Scientist: The target is a Cyanovirin-N domain-containing protein from leotiomyceta, with this sequence: MKPSTIFISAISYVSLASSAAIANPDDSLNALEKRSCFKTGASYGAEKAAANKAALTACSGALTGTYSKRETRVKCYPIGNNKVVMLTIGLTGKNAPSSRTIYSQECFDGLSKEIECSKGGDTTYGNWRYRADPNEGSC

The starting minibinder is: DNSFLIALKKVLKILQRQLKTQKKRLAFVKNVIKEEERNGGDKDEIKRLKKFRKEFKKKIASLEIQIIITKILIKIHLYLNQ

Predicted complex (target, then binder):
């Protein structure tokens, strides 16, 4: 391994340890920018685990892949007890590129954060908008 | 410098919170895979979930390394400033 590769990796790691954990998209964005939880509407209640399973399913297929700028994709999943969860991902963030690919882990991390809001949430982290919205009824 | 130490401690706390979250998510993914295999679920979905599980394991390993380095930096700072 070339010395410049090791040195650059070590410098990047020290920078992360110094300040860039604040820039880590999961908890750093959540710590710096508050999650926009809905204040009204249906709650997950006992069906929050089913909502997370729906997000895992969506992020294993339908909501992953390459998005165009401003493209939004929505999936609806039943979660039991006459409830559904509406899951949305969009490449609608400020300064989003003309296209970008989202993979399973980033998809699930983003949607899972919004599912932590008991009545749902809709937050943009960097380029990506994540929405998870429980509703009464069926898809 | 006291402000550098404060920043390092904040970084450590964030990393530890992220590690806890990712471990919970990995456990959830493992349970979903186990359920799908037990119930004879779609083979392609199980394959995608296993790839997903691998990515969580990589993230956790990276976080564990970052936590170790941050703790070392805190110890060095305290030693040099005692």
């Amino acid at each position: 391994m070339k010395p410049s590769t090791i040195f650059i990796s070590a410098i990047s790691y020290v920078s992360l340890a110094s300040s860039a954990a604040i820039a880590n998209p999961d908890d750093s964005l959540n710590a710096l920018e508050k999650r926009s939880c809905f204040k009204t509407g249906a709650s997950y209640g006992a069906e929050k685990a089913a909502a997370n399973k729906a997000a895992l399913t969506a992020c294993s297929g339908a909501l992953t892949g390459t998005y165009s700028k401003r493209e939004t994709r929505v999936k609806c999943y039943p979660i039991g007890n006459n409830k559904v969860v509406m899951l949305t991902i969009g490449l609608t963030g400020k300064n989003a590129p003309s296209s970008r690919t989202i993979y399973s882990q980033e998809c699930f991390d983003g949607l899972s954060k919004e599912i932590e809001c008991s009545k749902g949430g809709d937050t943009t982290y960097g380029n990506w908008r994540y929405r998870a919205d429980p509703n009464e009824g069926s898809c | 410098d006291n402000s550098f130490l404060i920043a390092l401690k904040k970084v450590l706390k964030i990393l530890q919170r992220q590690l806890k979250t990712q471990k919970k998510r990995l456990a959830f993914v493992k349970n979903v895979i186990k359920e799908e295999e037990r119930n004879g679920g779609d083979k392609d979905e199980i394959k995608r979930l296993k790839k997903f599980r691998k990515e969580f394991k990589k993230k956790i390993a990276s976080l564990e390394i970052q936590i170790i380095i941050t703790k070392i930096l805190i110890k060095i700072h305290l030693y040099l400033n005692q």

Colleague: None of these binders has been made or assayed; all structures and binding effects are predictions.

Scientist: What does Leu49→Phe do in the binder's second helix?

Colleague: It outperforms the starting sequence in silico. Both side chains rest on target Leu56, but the larger ring may cover that hydrophobic surface better. Binder Phe28 leaves target Leu56, while binder Arg25 gains a hydrogen bond to the backbone of target Asp109. This variant becomes the parent sequence.

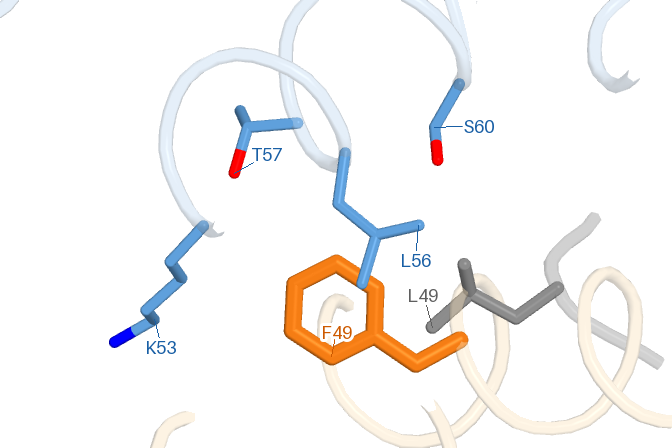
Leu49→Phe near target Leu56, Thr57 and Ser60, with the old side chain gray, the new one orange and target residues blue. Here and below, any dashes link polar atoms that lie close in one sampled model; the description keeps to bonds found in a majority of the models.

Scientist: And Val32→Trp, in the first helix?

Colleague: That is predicted to be severely damaging. Valine sits against target Leu56, whereas tryptophan yields no reliable binding arrangement. The bulky indole probably does not fit.

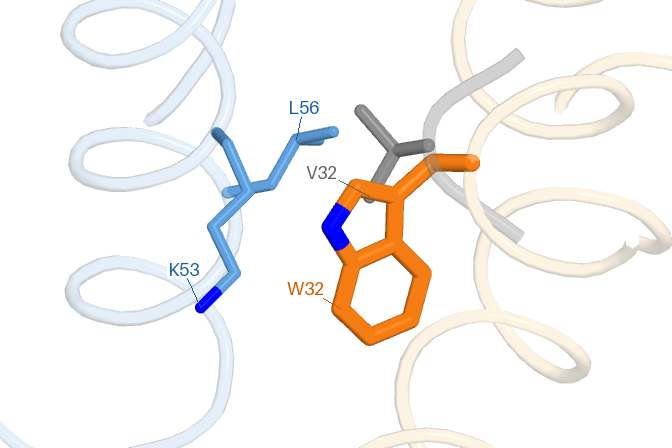
Val32→Trp beside target Lys53 and Leu56.

Scientist: How about Glu36→Met, further along that helix?

Colleague: It is predicted to be tolerated, with no gain, so glutamate stays. Methionine loses the salt bridge to target Lys53 and only grazes that residue, suggesting the charge pair contributes little.

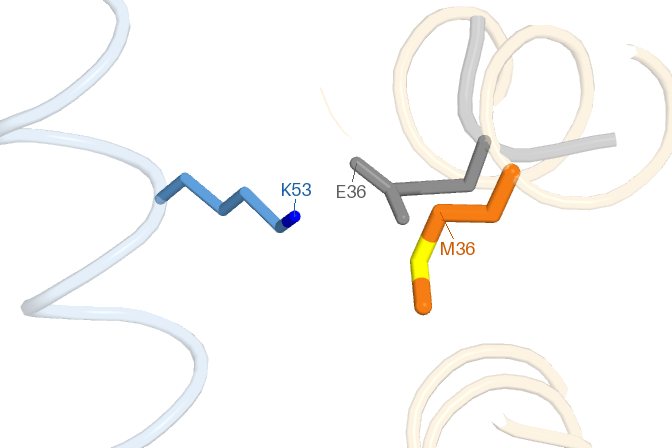
Glu36→Met beside target Lys53.

Scientist: What happens with Lys59→Arg in the second helix?

Colleague: This mutation is predicted to be advantageous and is carried forward. Arginine keeps lysine's contact with target Gln105 and adds a salt bridge to target Asp109, perhaps through its longer reach. Binder Arg25 gives up its hydrogen bond to that aspartate's backbone.

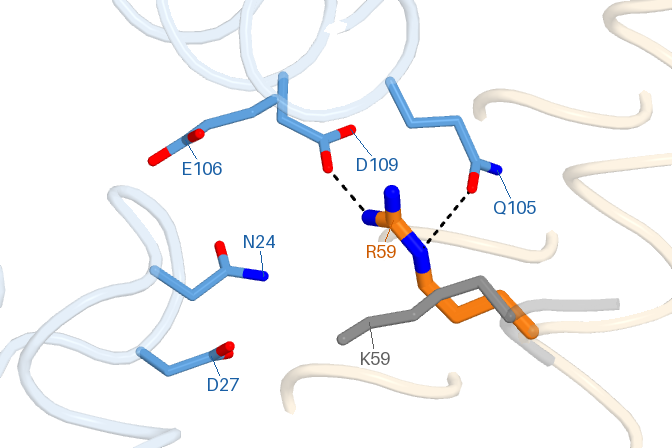
Lys59→Arg near target Gln105 and Asp109.

Scientist: And the same exchange in the first helix, Lys10→Arg?

Colleague: In silico it only matches the parent sequence, which is retained. Lysine lies against target Leu29 and arginine hardly reaches it, so that contact appears dispensable.

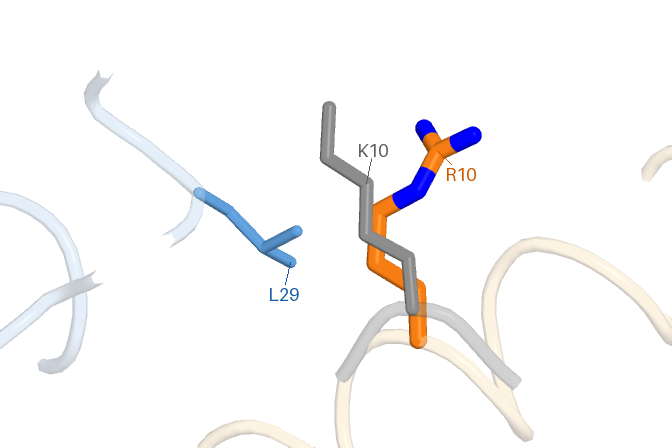
Lys10→Arg beside target Leu29.

Scientist: What about Ile14→Leu, one turn along?

Colleague: The prediction is neutral, and isoleucine stays. Its packing against target Ala21 and Asp27 gives way to a light touch on target Leu29. The exact branching seems unimportant here.

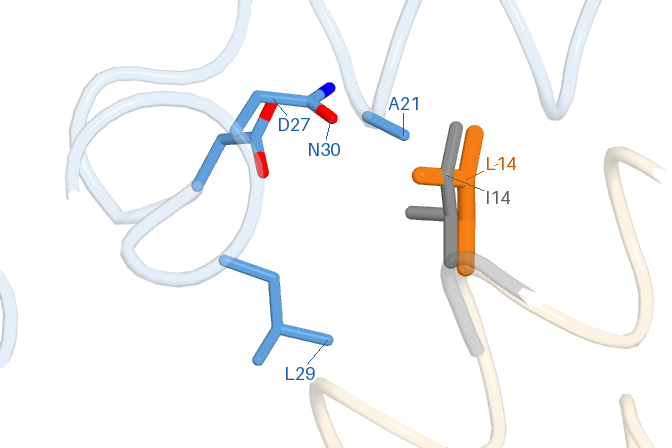
Ile14→Leu among target Ala21, Asp27 and Leu29.

Scientist: How does Arg59→Gly fare?

Colleague: It underperforms in silico. Glycine has no side chain to meet target Gln105 or pair with target Asp109, and its flexibility may also weaken the helix. With lysine falling short of arginine too, this position seems to favor a long, positive side chain that reaches the aspartate.

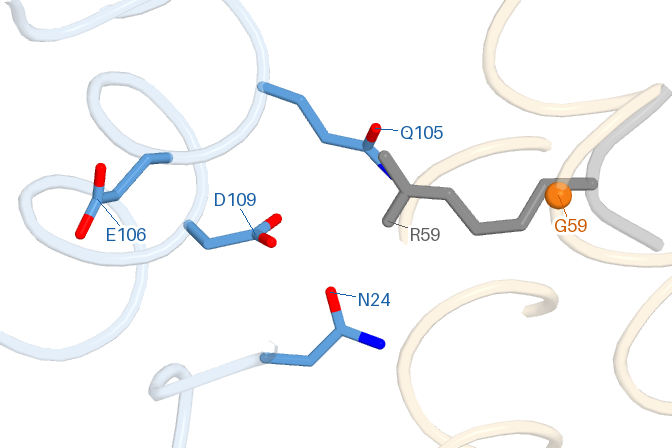
Arg59→Gly near target Gln105 and Asp109.

Scientist: What comes of Phe56→Ser in the second helix?

Colleague: The variant outperforms the parent sequence in silico and replaces it. Phenylalanine leans on target Phe108, while serine merely brushes target Gln105. Binder Phe52 gains a backbone hydrogen bond with that glutamine but leaves target Cys59, and binder Arg59 stops packing against the glutamine. A smaller residue may let the helix settle more comfortably.

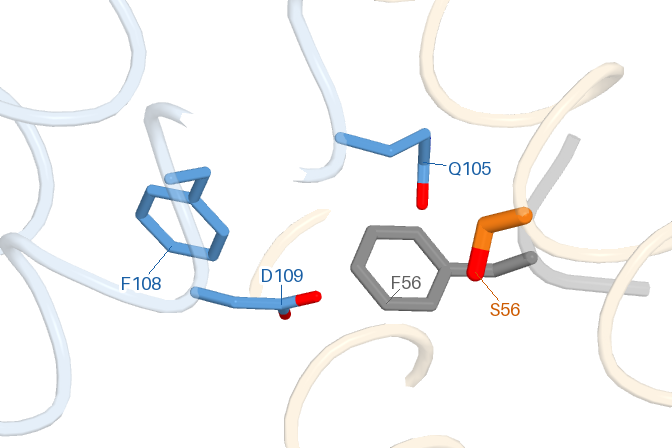
Phe56→Ser near target Gln105, Phe108 and Asp109.

Scientist: And Ser56→Tyr at that same position?

Colleague: Tyrosine is predicted to be damaging, so serine stays. The ring adds packing against target Gln105 and Phe108 and a hydrogen bond to target Asp109, yet binder Phe52 loses its backbone hydrogen bond. Both aromatics trail serine, which suggests that bulk here compromises the neighboring fit, even while making more contacts.

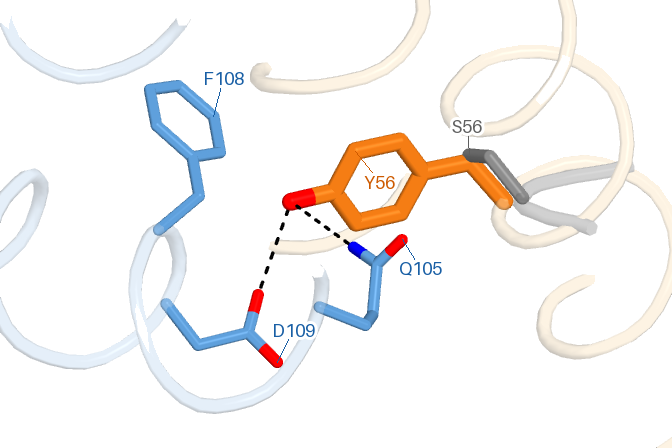
Ser56→Tyr near target Gln105, Phe108 and Asp109.

Scientist: What does Lys13→Tyr do in the first helix?

Colleague: It is predicted to be tolerated, without a benefit worth keeping. Lysine only skims target Leu29 and tyrosine finds no lasting partner, as fits a position at the edge of the interface.

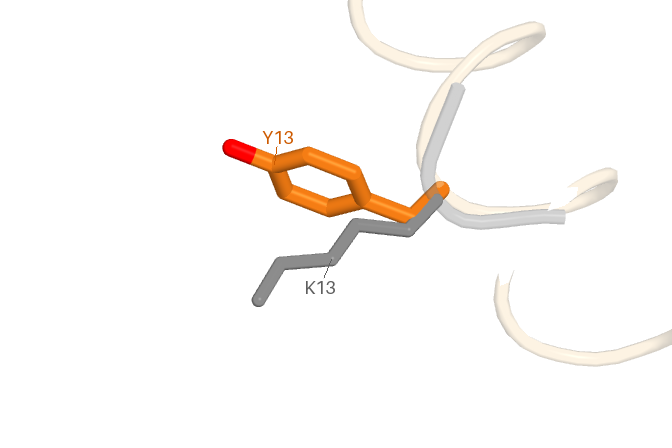
Lys13→Tyr, with no target residue close enough to be drawn.

Scientist: How about Phe28→Ala, also in the first helix?

Colleague: Alanine underperforms in silico. The ring spans target Ala49, Asn52, Lys53 and Phe108, whereas the methyl group scarcely reaches target Asn52, Phe108 and Ser112. The binder shifts position, and new contacts elsewhere apparently fail to replace that broad packing.

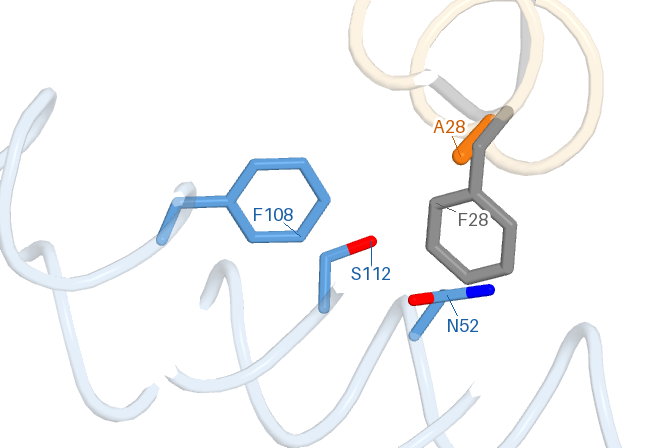
Phe28→Ala near target Asn52, Phe108 and Ser112, with the old binder laid onto the new pose.

Scientist: And Gln18→Arg, midway along that helix?

Colleague: It comes out level in silico and is not adopted. Glutamine hydrogen-bonds to target Asp27, while arginine rests on target Ala21. Having an aspartate nearby does not guarantee a salt bridge.

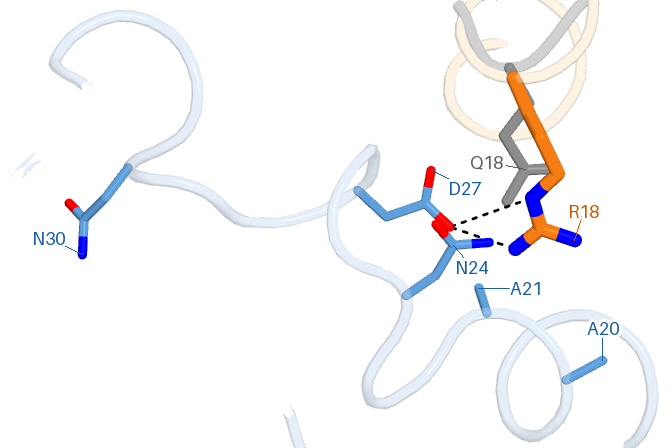
Gln18→Arg near target Ala21 and Asp27.

Scientist: What about Phe4→Leu, near the binder's amino terminus?

Colleague: Leucine is predicted to be tolerated, leaving the parent sequence unchanged. Both residues nestle against target Phe7, Ala10 and Ile11, so this hydrophobic patch does not seem to require a ring.

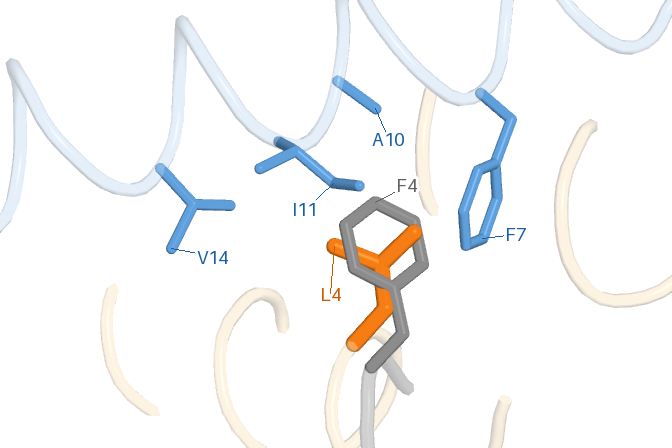
Phe4→Leu against target Phe7, Ala10 and Ile11.

Scientist: How does Phe52→Ser fare in the second helix?

Colleague: It underperforms by a wide margin in silico. Phenylalanine bridges target Leu56, Ser104, Gln105 and Phe108, while serine makes only glancing contact with target Leu56 and Ser60. The backbone hydrogen bond goes, as does binder Arg59's salt bridge to target Asp109. This ring probably anchors the surrounding interface.

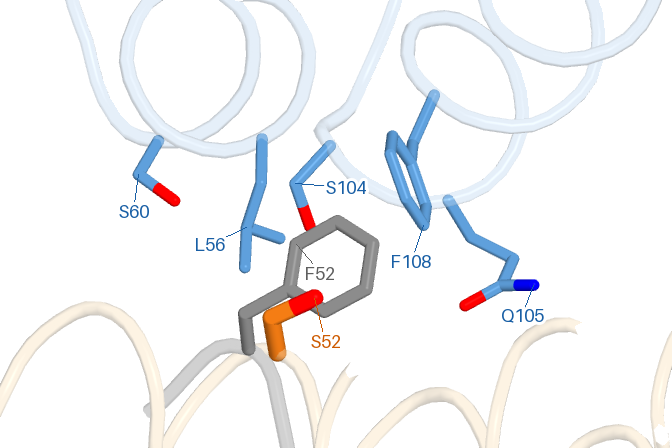
Phe52→Ser among target Leu56, Ser104, Gln105 and Phe108.

Scientist: What happens with Val32→Asp?

Colleague: Aspartate is predicted to be highly damaging. It keeps valine's contact with target Lys53 but loses target Leu56, and placing a charge beside that hydrophobic residue is likely costly. Together with the tryptophan variant, this points to a need for a compact, nonpolar side chain.

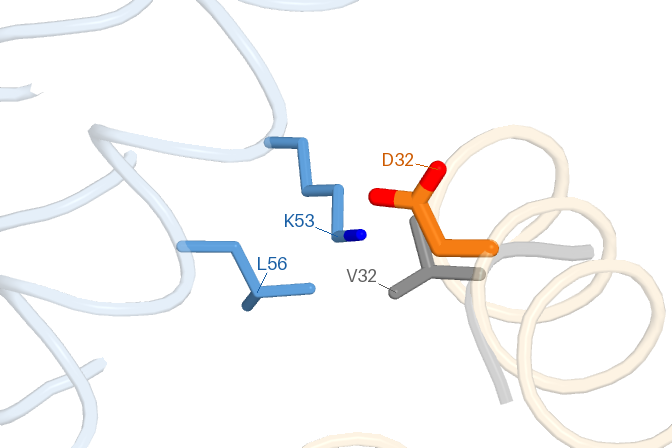
Val32→Asp beside target Lys53 and Leu56.

Scientist: And Phe49→Leu, restoring the starting residue?

Colleague: The reversal strongly underperforms in silico. In the current parent sequence, phenylalanine covers target Leu56, Thr57 and Ser60, and leucine retains only the first. That supports the idea that the ring's wider coverage matters.

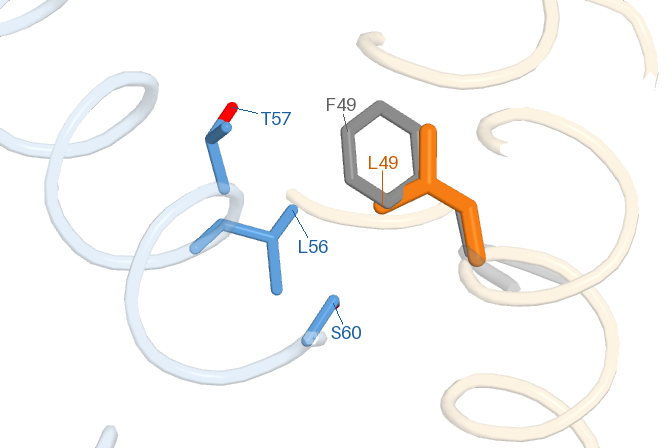
Phe49→Leu near target Leu56, Thr57 and Ser60.

Scientist: What does Val29→Met do in the first helix?

Colleague: It is predicted to be damaging. Methionine keeps valine's contact with target Leu56 and also reaches target Phe108. However, target Gln105 loses its backbone hydrogen bond with binder Phe52 and its packing with binder Glu55, so the longer chain may crowd the second helix.

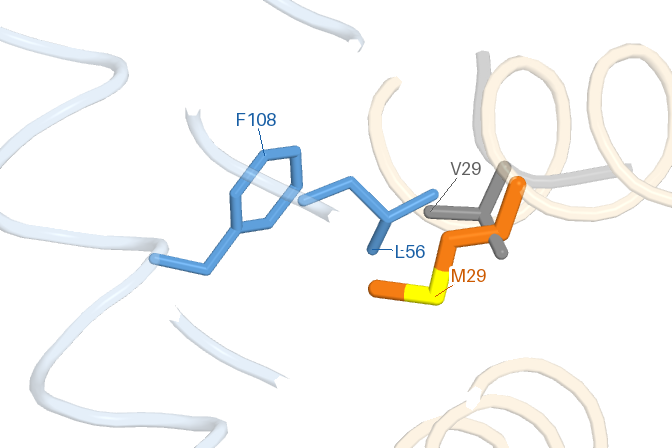
Val29→Met near target Leu56 and Phe108.

Scientist: How about Phe28→Gln?

Colleague: In silico, glutamine underperforms the parent sequence. Like alanine, it trades the ring's broad packing for faint contacts with target Asn52, Phe108 and Ser112. Binder Lys24 and Arg25 gain salt bridges to target Glu116, but these apparently cannot make up for the missing aromatic surface.

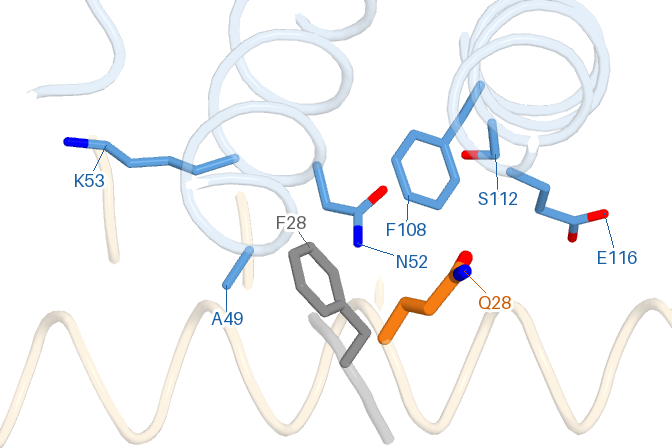
Phe28→Gln near target Asn52, Phe108, Ser112 and Glu116.

Scientist: And Glu36→Gln?

Colleague: It is predicted to be tolerated but no better, so it is not kept. Glutamine still lies against target Lys53, without the salt bridge. As with methionine, the charge looks optional.

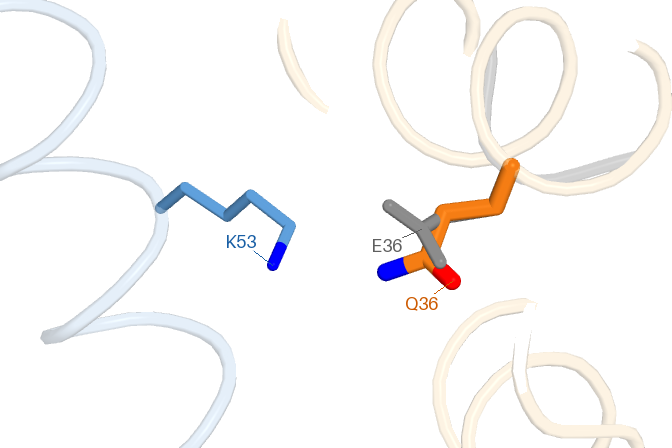
Glu36→Gln beside target Lys53.

Scientist: Which sequence is best overall?

Colleague: The one carrying Leu49→Phe + Phe56→Ser + Lys59→Arg. It far outperforms the start in silico, with a confidently predicted interface: DNSFLIALKKVLKILQRQLKTQKKRLAFVKNVIKEEERNGGDKDEIKRFKKFRKESKKRIASLEIQIIITKILIKIHLYLNQ

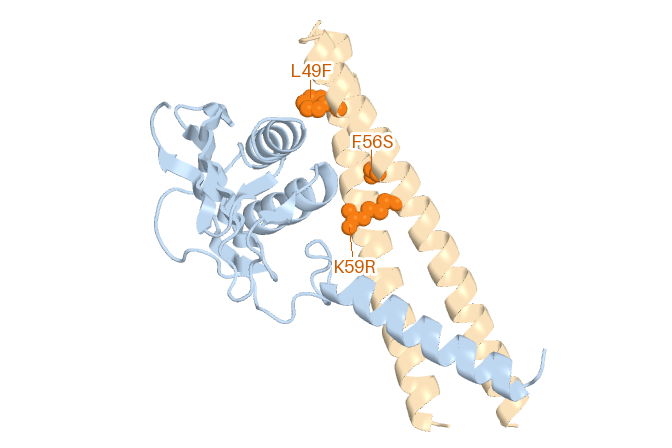
The final complex, with the target pale blue, the binder pale orange and the side chains that differ from the start as orange spheres.

Scientist: So what does this target want from a binder?

Colleague: The predictions favor hydrophobic coverage of the helical surface around target Leu56 and Phe108. On the binder, that means aromatic rings at positions 28, 49 and 52, with compact valines at 29 and 32. They also favor a small serine at 56 and an arginine at 59 that pairs with target Asp109. Binder positions 4, 10, 13, 14, 18 and 36 accept the substitutions tried.

The changes they disfavor are removing the anchoring rings, enlarging positions 29, 32 or 56, putting a negative charge at 32, and stripping the side chain from 59. Extra contacts do not assure better predicted binding when they come at the expense of neighboring ones.